A binder for this site on the self-protective colicin-like immunity protein of Actinomycetes has to satisfy opposite charges at once. One side is rich in arginine and the other in aspartate, and among these charges lie nonpolar side chains and exposed backbone groups that need hydrogen-bond partners once water is displaced. All structures and binding effects described here are predicted by computation, and none has been measured.

Target sequence: MTTHGEHRIRTWRRPSEVTPGSAVARQLDLMRRLVDGHLTGPDFARAWLAARRDLLHGGERVREPFERALSEVFYLLDDYPIDPALRSPGDTTDEQLHQGVRDALAKLADLER

Starting binder sequence: MSFLKFVQKMYQGKLGGTLRNEKDFNKILAKYESDFTKEELKKIRKAAKYLLENEDDVDYEDLLEVIQ

Predicted structure:
């Protein structure tokens, strides 16, 4: 039995390797819930960004190309104001967010093969 | 870039872990600084100070009160 600081850095190359209950696992679940119509864009953005902060703090890492798929979602959110009243032309729309998350999930599914 | 939209951008950066310190704030602000008046910049810096002083959970409504 080791207590060596393994909990500080966790590295995954594909979704099936991700530890249940991890911040990355929450990000994946949130993406599925958005696509399935069980979350609004703003609720997804809040929760997914908070999970991102947790994974950075907790030493969770994902490798390419898993990392790229998640980064694409992050870039969509960078231009996605949570308050709909503050949105303008050129910002990420709800439709673009949904499609971008669907595309990311498809890329992640390809990693399992 | 409007004032309130930038404040929301800072909030979302804090939430997602991209606004951690003064260096991050300066990088985020640099692209948009010329869009704001001196009064707006003063409020933006006050908002950044508030966000950086609070470690984890920040209520967006509390942030809006700070910059009133």
């Amino acid at each position: 039995m080791t207590t060596h600081g393994e909990h500080r850095i966790r590295t995954w190359r594909r979704p099936s390797e991700v530890t249940p209950g991890s911040a990355v696992a929450r990000q994946l679940d949130l993406m599925r819930r958005l696509v399935d119509g069980h979350l609004t864009g703003p609720d997804f953005a809040r929760a997914w960004l908070a999970a991102r902060r947790d994974l950075l703090h907790g030493g969770e890492r994902v490798r390419e190309p898993f990392e790229r798929a998640l980064s694409e979602v992050f870039y969509l959110l960078d231009d996605y104001p949570i308050d709909p009243a503050l949105r303008s032309p050129g910002d990420t729309t709800d439709e673009q967010l949904h499609q971008g998350v669907r595309d990311a999930l498809a890329k992640l599914a390809d990693l399992e093969r | 870039m409007s004032f309130l939209k930038f404040v929301q951008k800072m909030y979302q950066g804090k939430l997602g872990g991209t606004l951690r310190n003064e260096k991050d704030f300066n990088k985020i602000l640099a692209k948009y600084e010329s869009d704001f008046t001196k009064e707006e910049l003063k409020k933006i810096r006050k908002a950044a100070k508030y966000l950086l002083e609070n470690e984890d959970d920040v209520d967006y409504e509390d942030l809006l009160e700070v910059i009133q």

The 68-residue minibinder docks mainly through its first helix. On the acidic side, binder K5 pairs with target D91 and hydrogen-bonds to target S88, while binder K9 pairs with target D78. Binder Q8 and Q12 hydrogen-bond to the backbone of the target loop spanning Y80 to D83. On the basic side, binder L15, G16 and D56 meet target R46, R52 and R53, respectively. Below, residues belong to the binder unless assigned to the target.

Q8K/Q12Y/T18Y/E55Y makes predicted binding much weaker than that of the starting design. The substitutions remove both glutamine amides that bond to the target loop and enlarge T18, which rests against target F74. No reliable pose emerges, so the lost hydrogen bonds are only a plausible cause. The starting design remains the current lead.

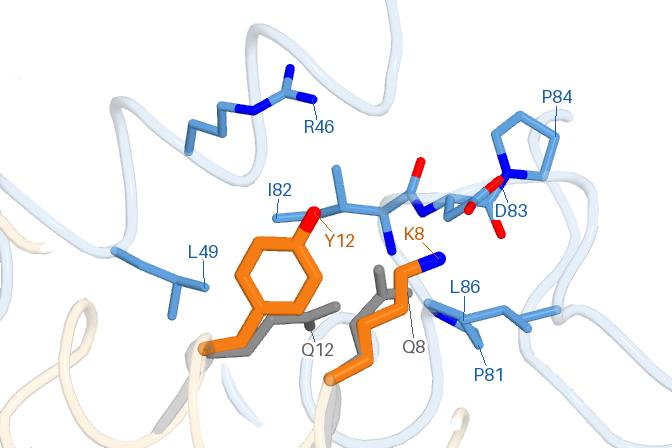
Q12Y and Q8K are overlaid on the earlier pose near target R46, I82, D83 and L86, with old side chains in gray, new ones in orange and target residues in blue. Only one of the repeated predictions is pictured each time, with dashes for its possible hydrogen bonds; the text goes by what most predictions agree on, which may be fewer bonds.

When L15E/G17I/D56P/Y60W is introduced, the modelled complex is far weaker. In the lead, L15 lies against target R46 and D56 forms a salt bridge with target R53, while G17 and Y60 only graze the target. The new contacts are uncertain, but charging a packing residue and removing a paired carboxylate could both be costly.

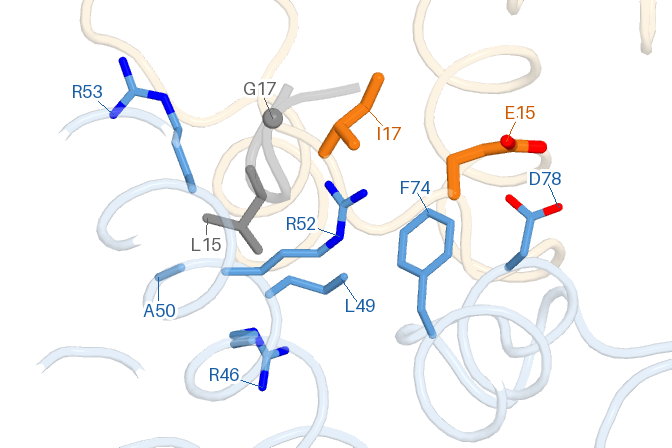
L15E and G17I are overlaid on the earlier pose beside target R46, L49, A50, R52 and R53.

Mutant Q8H/L15S/G17Y shows greatly diminished binding in the prediction and cannot be placed on the target with confidence. Histidine may not reproduce the bonds from Q8 to the backbone of target I82 and D83, serine offers little of leucine's nonpolar surface, and tyrosine needs much more room than glycine. These effects cannot be separated.

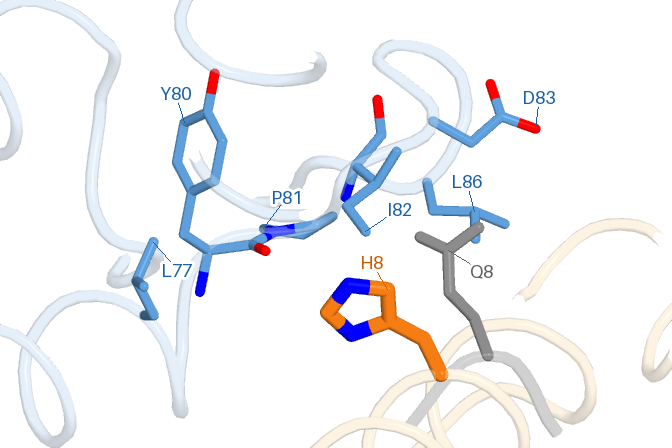
Q8H is shown with target P81, I82, D83 and L86.

G16Q alone is expected to weaken binding severely. G16 sits at the end of the first helix, where its backbone hydrogen-bonds to target R52, and with glutamine there the design has no dependable pose. Glutamine can make the same backbone bond in principle, which suggests that the position needs either glycine's small size or its conformational freedom.

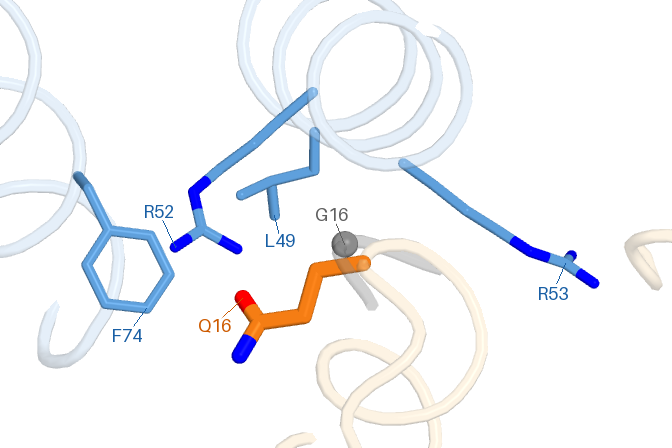
G16Q is shown among target L49, R52, R53 and F74.

Q8V/G16V/T18M makes computed binding much weaker and leaves the docking uncertain. Valine cannot supply the side-chain hydrogen bonds of Q8, and at position 16 it puts a branched group beside the backbone contact with target R52. Losing the glycine may be enough to explain the result, so little can be concluded about methionine near target F74.

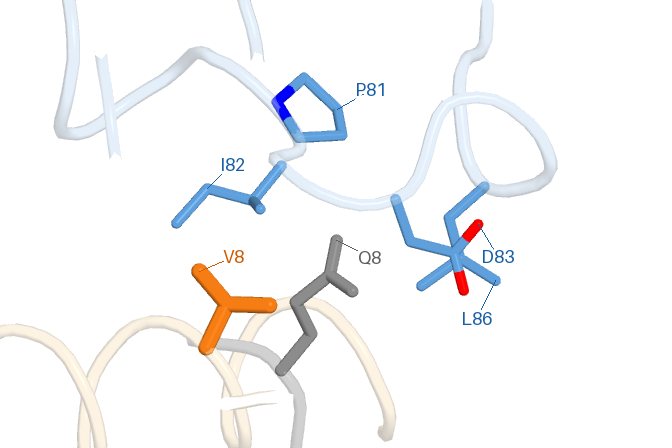
Q8V is shown beside target P81, I82, D83 and L86.

With K14I/G17I/E55D/D56I in place, the predicted complex is far weaker. D56I removes the salt bridge to target R53, a residue that K14 and G17 also brush. The lost charge or added bulk at position 17 could be responsible, but there is no trustworthy pose to distinguish them.

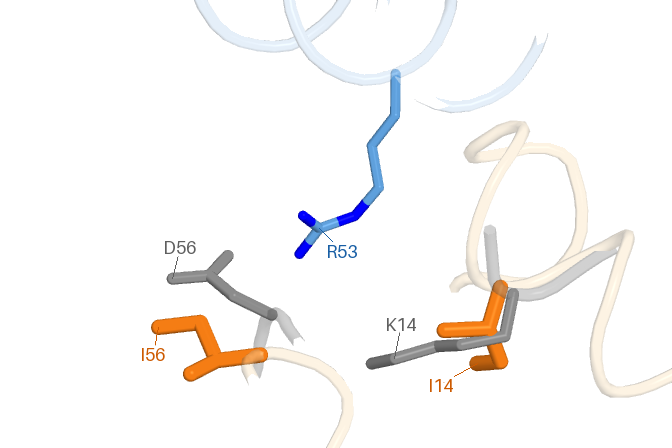
D56I and K14I are overlaid on the earlier pose next to target R53.

Mutant Y11W has enhanced predicted binding. Y11, on the first helix, makes no steady contact, whereas tryptophan reaches both target R46 and I82. Its larger ring probably helps by covering nonpolar surface between the basic helix and the loop. L15 also gains contact with target A50, while Q8 loses its packing against target P81. This design becomes the current lead, and W11 is carried forward.

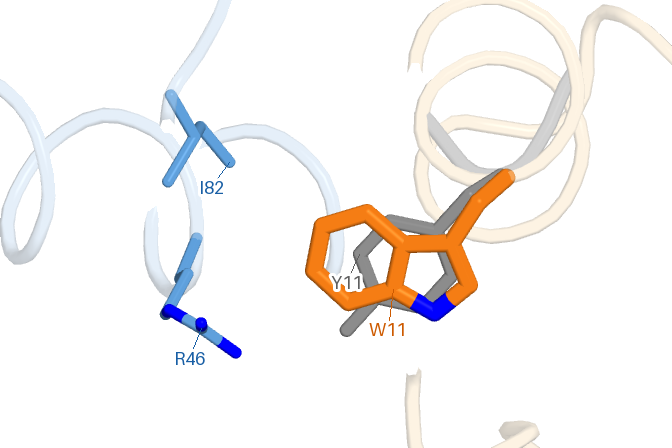
Y11W is shown with target R46 and I82.

The expectation for Q8L/L15D/E55Q/D57E is much weaker binding than the new lead. L8 rests against target P81, D83 and L86 but lacks glutamine's bonds to the loop backbone. D15 gives up packing against target R46, L49 and A50 for a salt bridge to target R46 and a backbone bond to target R53. The bond from G16 to target R52 disappears, as does the salt bridge that D57 makes with target R53 in the lead. The new polar contacts apparently do not repay these losses.

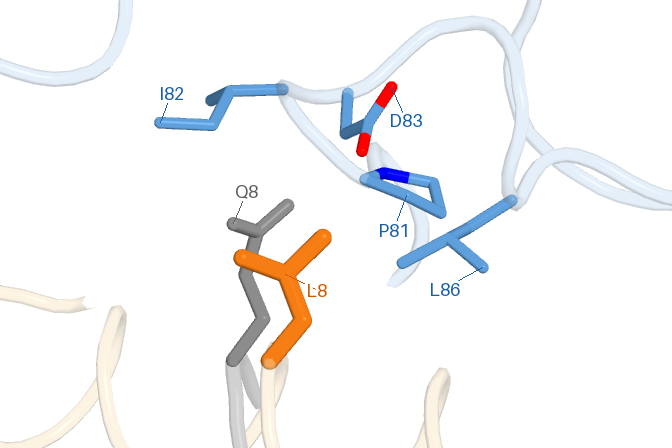
Q8L is shown against target P81, I82, D83 and L86.

K5W/L15F/G16I/D56E makes modelled binding far weaker, with no well-defined complex. Tryptophan cannot replace the charge pairing of K5 with target D91, and larger side chains now occupy both positions 15 and 16. The glycine substitution is a likely contributor, given G16Q.

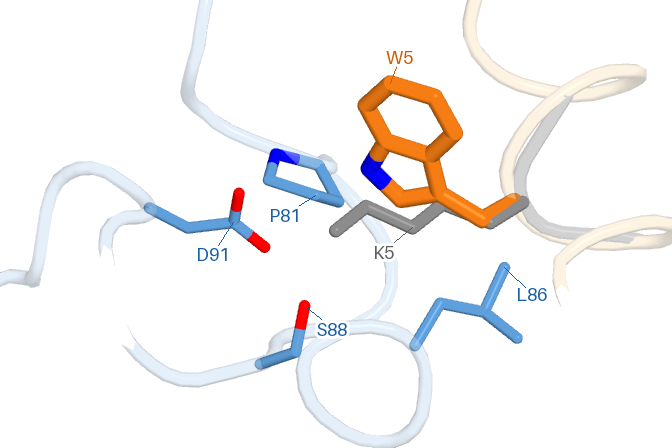
K5W is overlaid on the earlier pose near target P81, L86, S88 and D91.

When S2T/K14H/T18S is introduced, the predicted complex is tighter. K14 holds a positive charge close to target R53, and the mostly neutral histidine, which only skims that arginine, may relieve the repulsion. In the following loop, S18 exchanges threonine's packing against target F74 for a hydrogen bond to target R52. Position 2 makes no steady contact before or after. No substitution can be credited alone, and all three join W11 in the current lead.

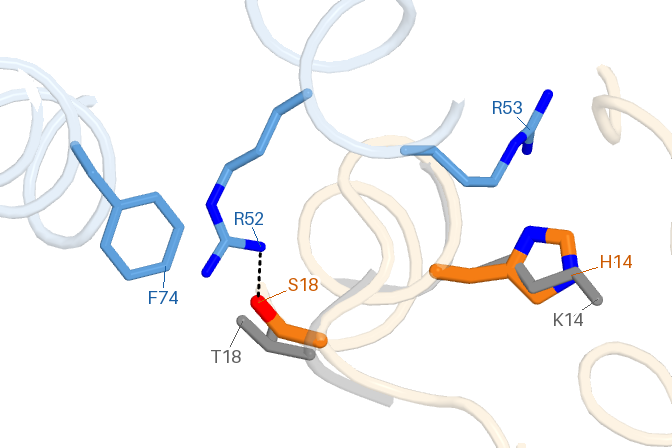
T18S and K14H are shown with target R52, R53 and F74.

For mutant L4R/Q12D/G16A/G17N, computed binding is sharply diminished and the pose is unresolved. L4 and G17 touch the target only lightly in the lead, but Q12 bonds to the backbone of target Y80 and I82. Aspartate is shorter, lacks the amide donor and brings negative charge toward an acidic region. Even alanine may be too much at position 16, although this design does not isolate it.

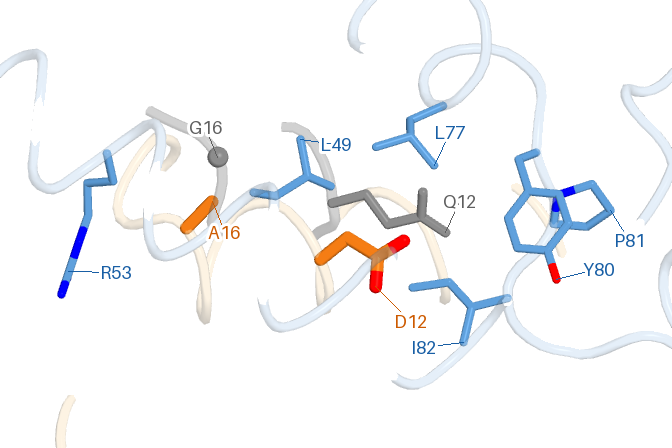
Q12D and G16A are shown with target L49, R53, Y80 and I82.

K5F/Q8Y/G17R/D57Q is expected to weaken binding greatly. It removes the charges that pair with target D91 and R53, replaces the amide that bonds to the target loop, and adds an arginine near target R52 and R53. Poorer polar complementarity is a reasonable inference, though the new arrangement cannot be modelled reliably.

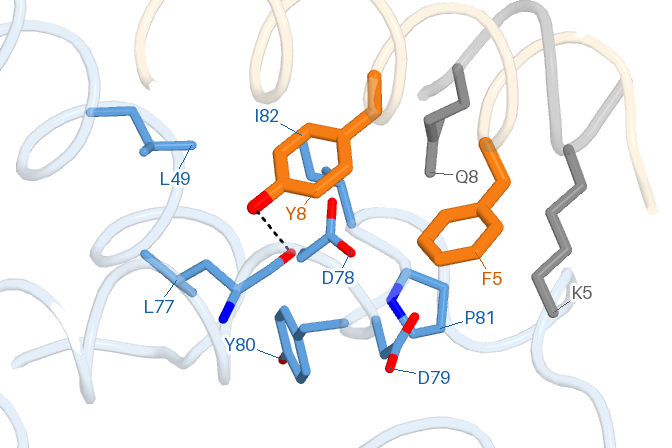
Q8Y and K5F are shown with target L49 and the stretch from L77 to I82.

D56E makes predicted binding essentially no different. In the current lead, this loop residue has only marginal contact with target R53, and glutamate keeps both the charge and the marginal contact. The lead retains D56.

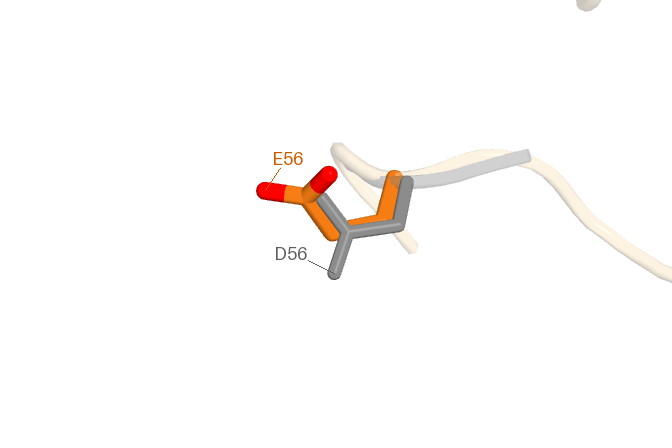
D56E is shown with no target residue close enough to be drawn.

When G16I is introduced by itself, the modelled complex is far weaker. The lead's backbone bond to target R52 gives way to an uncertain pose. A nonpolar side chain thus fares as poorly as polar glutamine, pointing to space or backbone geometry as the likely constraint.

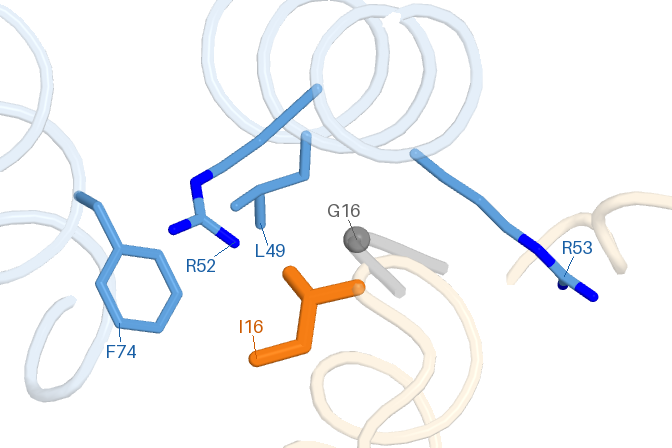
G16I is shown among target L49, R52, R53 and F74.

Mutant L15M shows strongly diminished predicted binding. Leucine packs against target R46, L49 and A50, while methionine keeps the first two and loses the alanine. The contact change is small for so large an effect and may not fully explain it. Branched leucine possibly fits this patch better than a flexible chain of similar hydrophobicity.

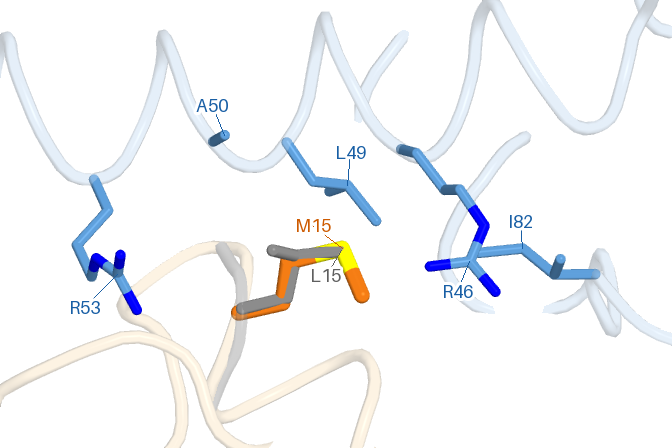
L15M is shown with target R46, L49, A50, R53 and I82.

L15H is predicted to weaken binding severely, and no credible pose replaces leucine's packing on the target helix. A flat, polar ring is presumably a poor match for the aliphatic surface of target R46, L49 and A50. Together with L15M, this suggests a need for leucine's shape as well as its nonpolar character.

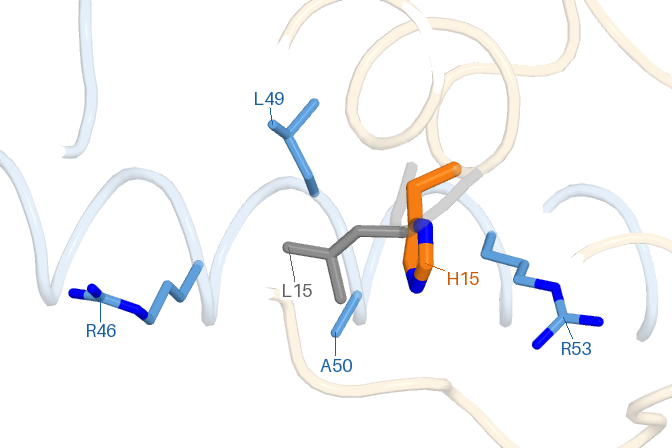
L15H is shown with target R46, L49, A50 and R53.

G13A/K42I/D56E/D57I makes predicted binding stronger. I57 replaces the salt bridge to target R53 with packing against the same residue, and H14 gains a backbone hydrogen bond to it. Arginine offers a hydrocarbon stem as well as a charge, so covering it may be worth more than an exposed ion pair. E56 remains peripheral and was neutral alone. A13 and I42, in the first and third helices, make no steady target contact, although alanine could stabilize its helix. The individual contributions are unresolved, and all four substitutions are kept.

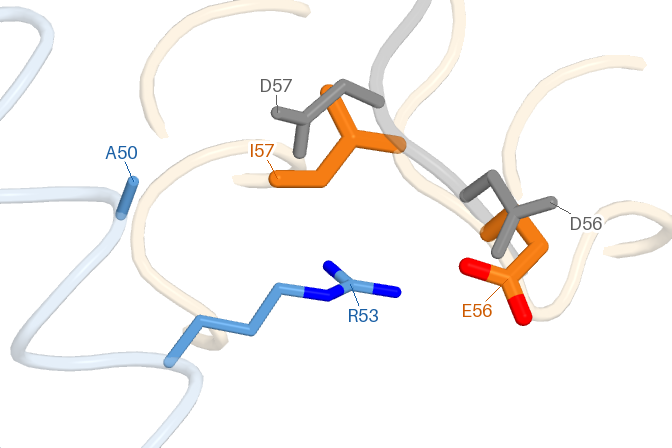
D57I and D56E are shown with target A50 and R53.

The best design overall therefore carries S2T/Y11W/G13A/K14H/T18S/K42I/D56E/D57I. It is predicted to bind far better than the starting design, and its interface is modelled with confidence.

Final binder sequence: MTFLKFVQKMWQAHLGGSLRNEKDFNKILAKYESDFTKEELIKIRKAAKYLLENEEIVDYEDLLEVIQ

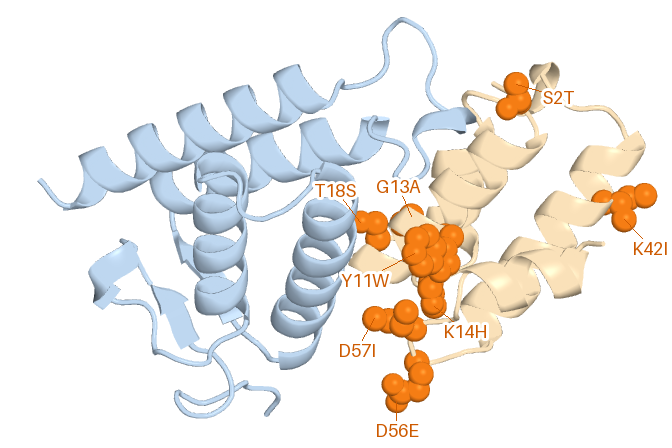
The whole final complex is shown with the target in pale blue, the binder in pale orange and the side chains that differ from the start as orange spheres.

For this target, the predictions favor a first helix that ends in L15 and G16, with leucine fitted against target R46, L49 and A50 and the glycine backbone bonded to target R52. Single substitutions support both requirements. They also favor tryptophan over tyrosine at position 11, although its packing is not among the steady contacts of the final model. On the acidic side, the favored design keeps K5 for target S88 and D91, K9 for target D78 and D79, and the amides of Q8 and Q12 for the loop backbone. That evidence is less direct, because K9 is never varied and the others change only in combination.

Around target R52 and R53, the predictions favor a mostly neutral residue at position 14, a small hydroxyl side chain at 18 and nonpolar packing at 57, each found as part of a group, while either acidic residue serves at 56. They argue against adding a side chain at 16 or replacing L15, even with methionine. More tentatively, they disfavor bulk at 17, positive charge beside target R53, and the loss of K5 or either interface glutamine.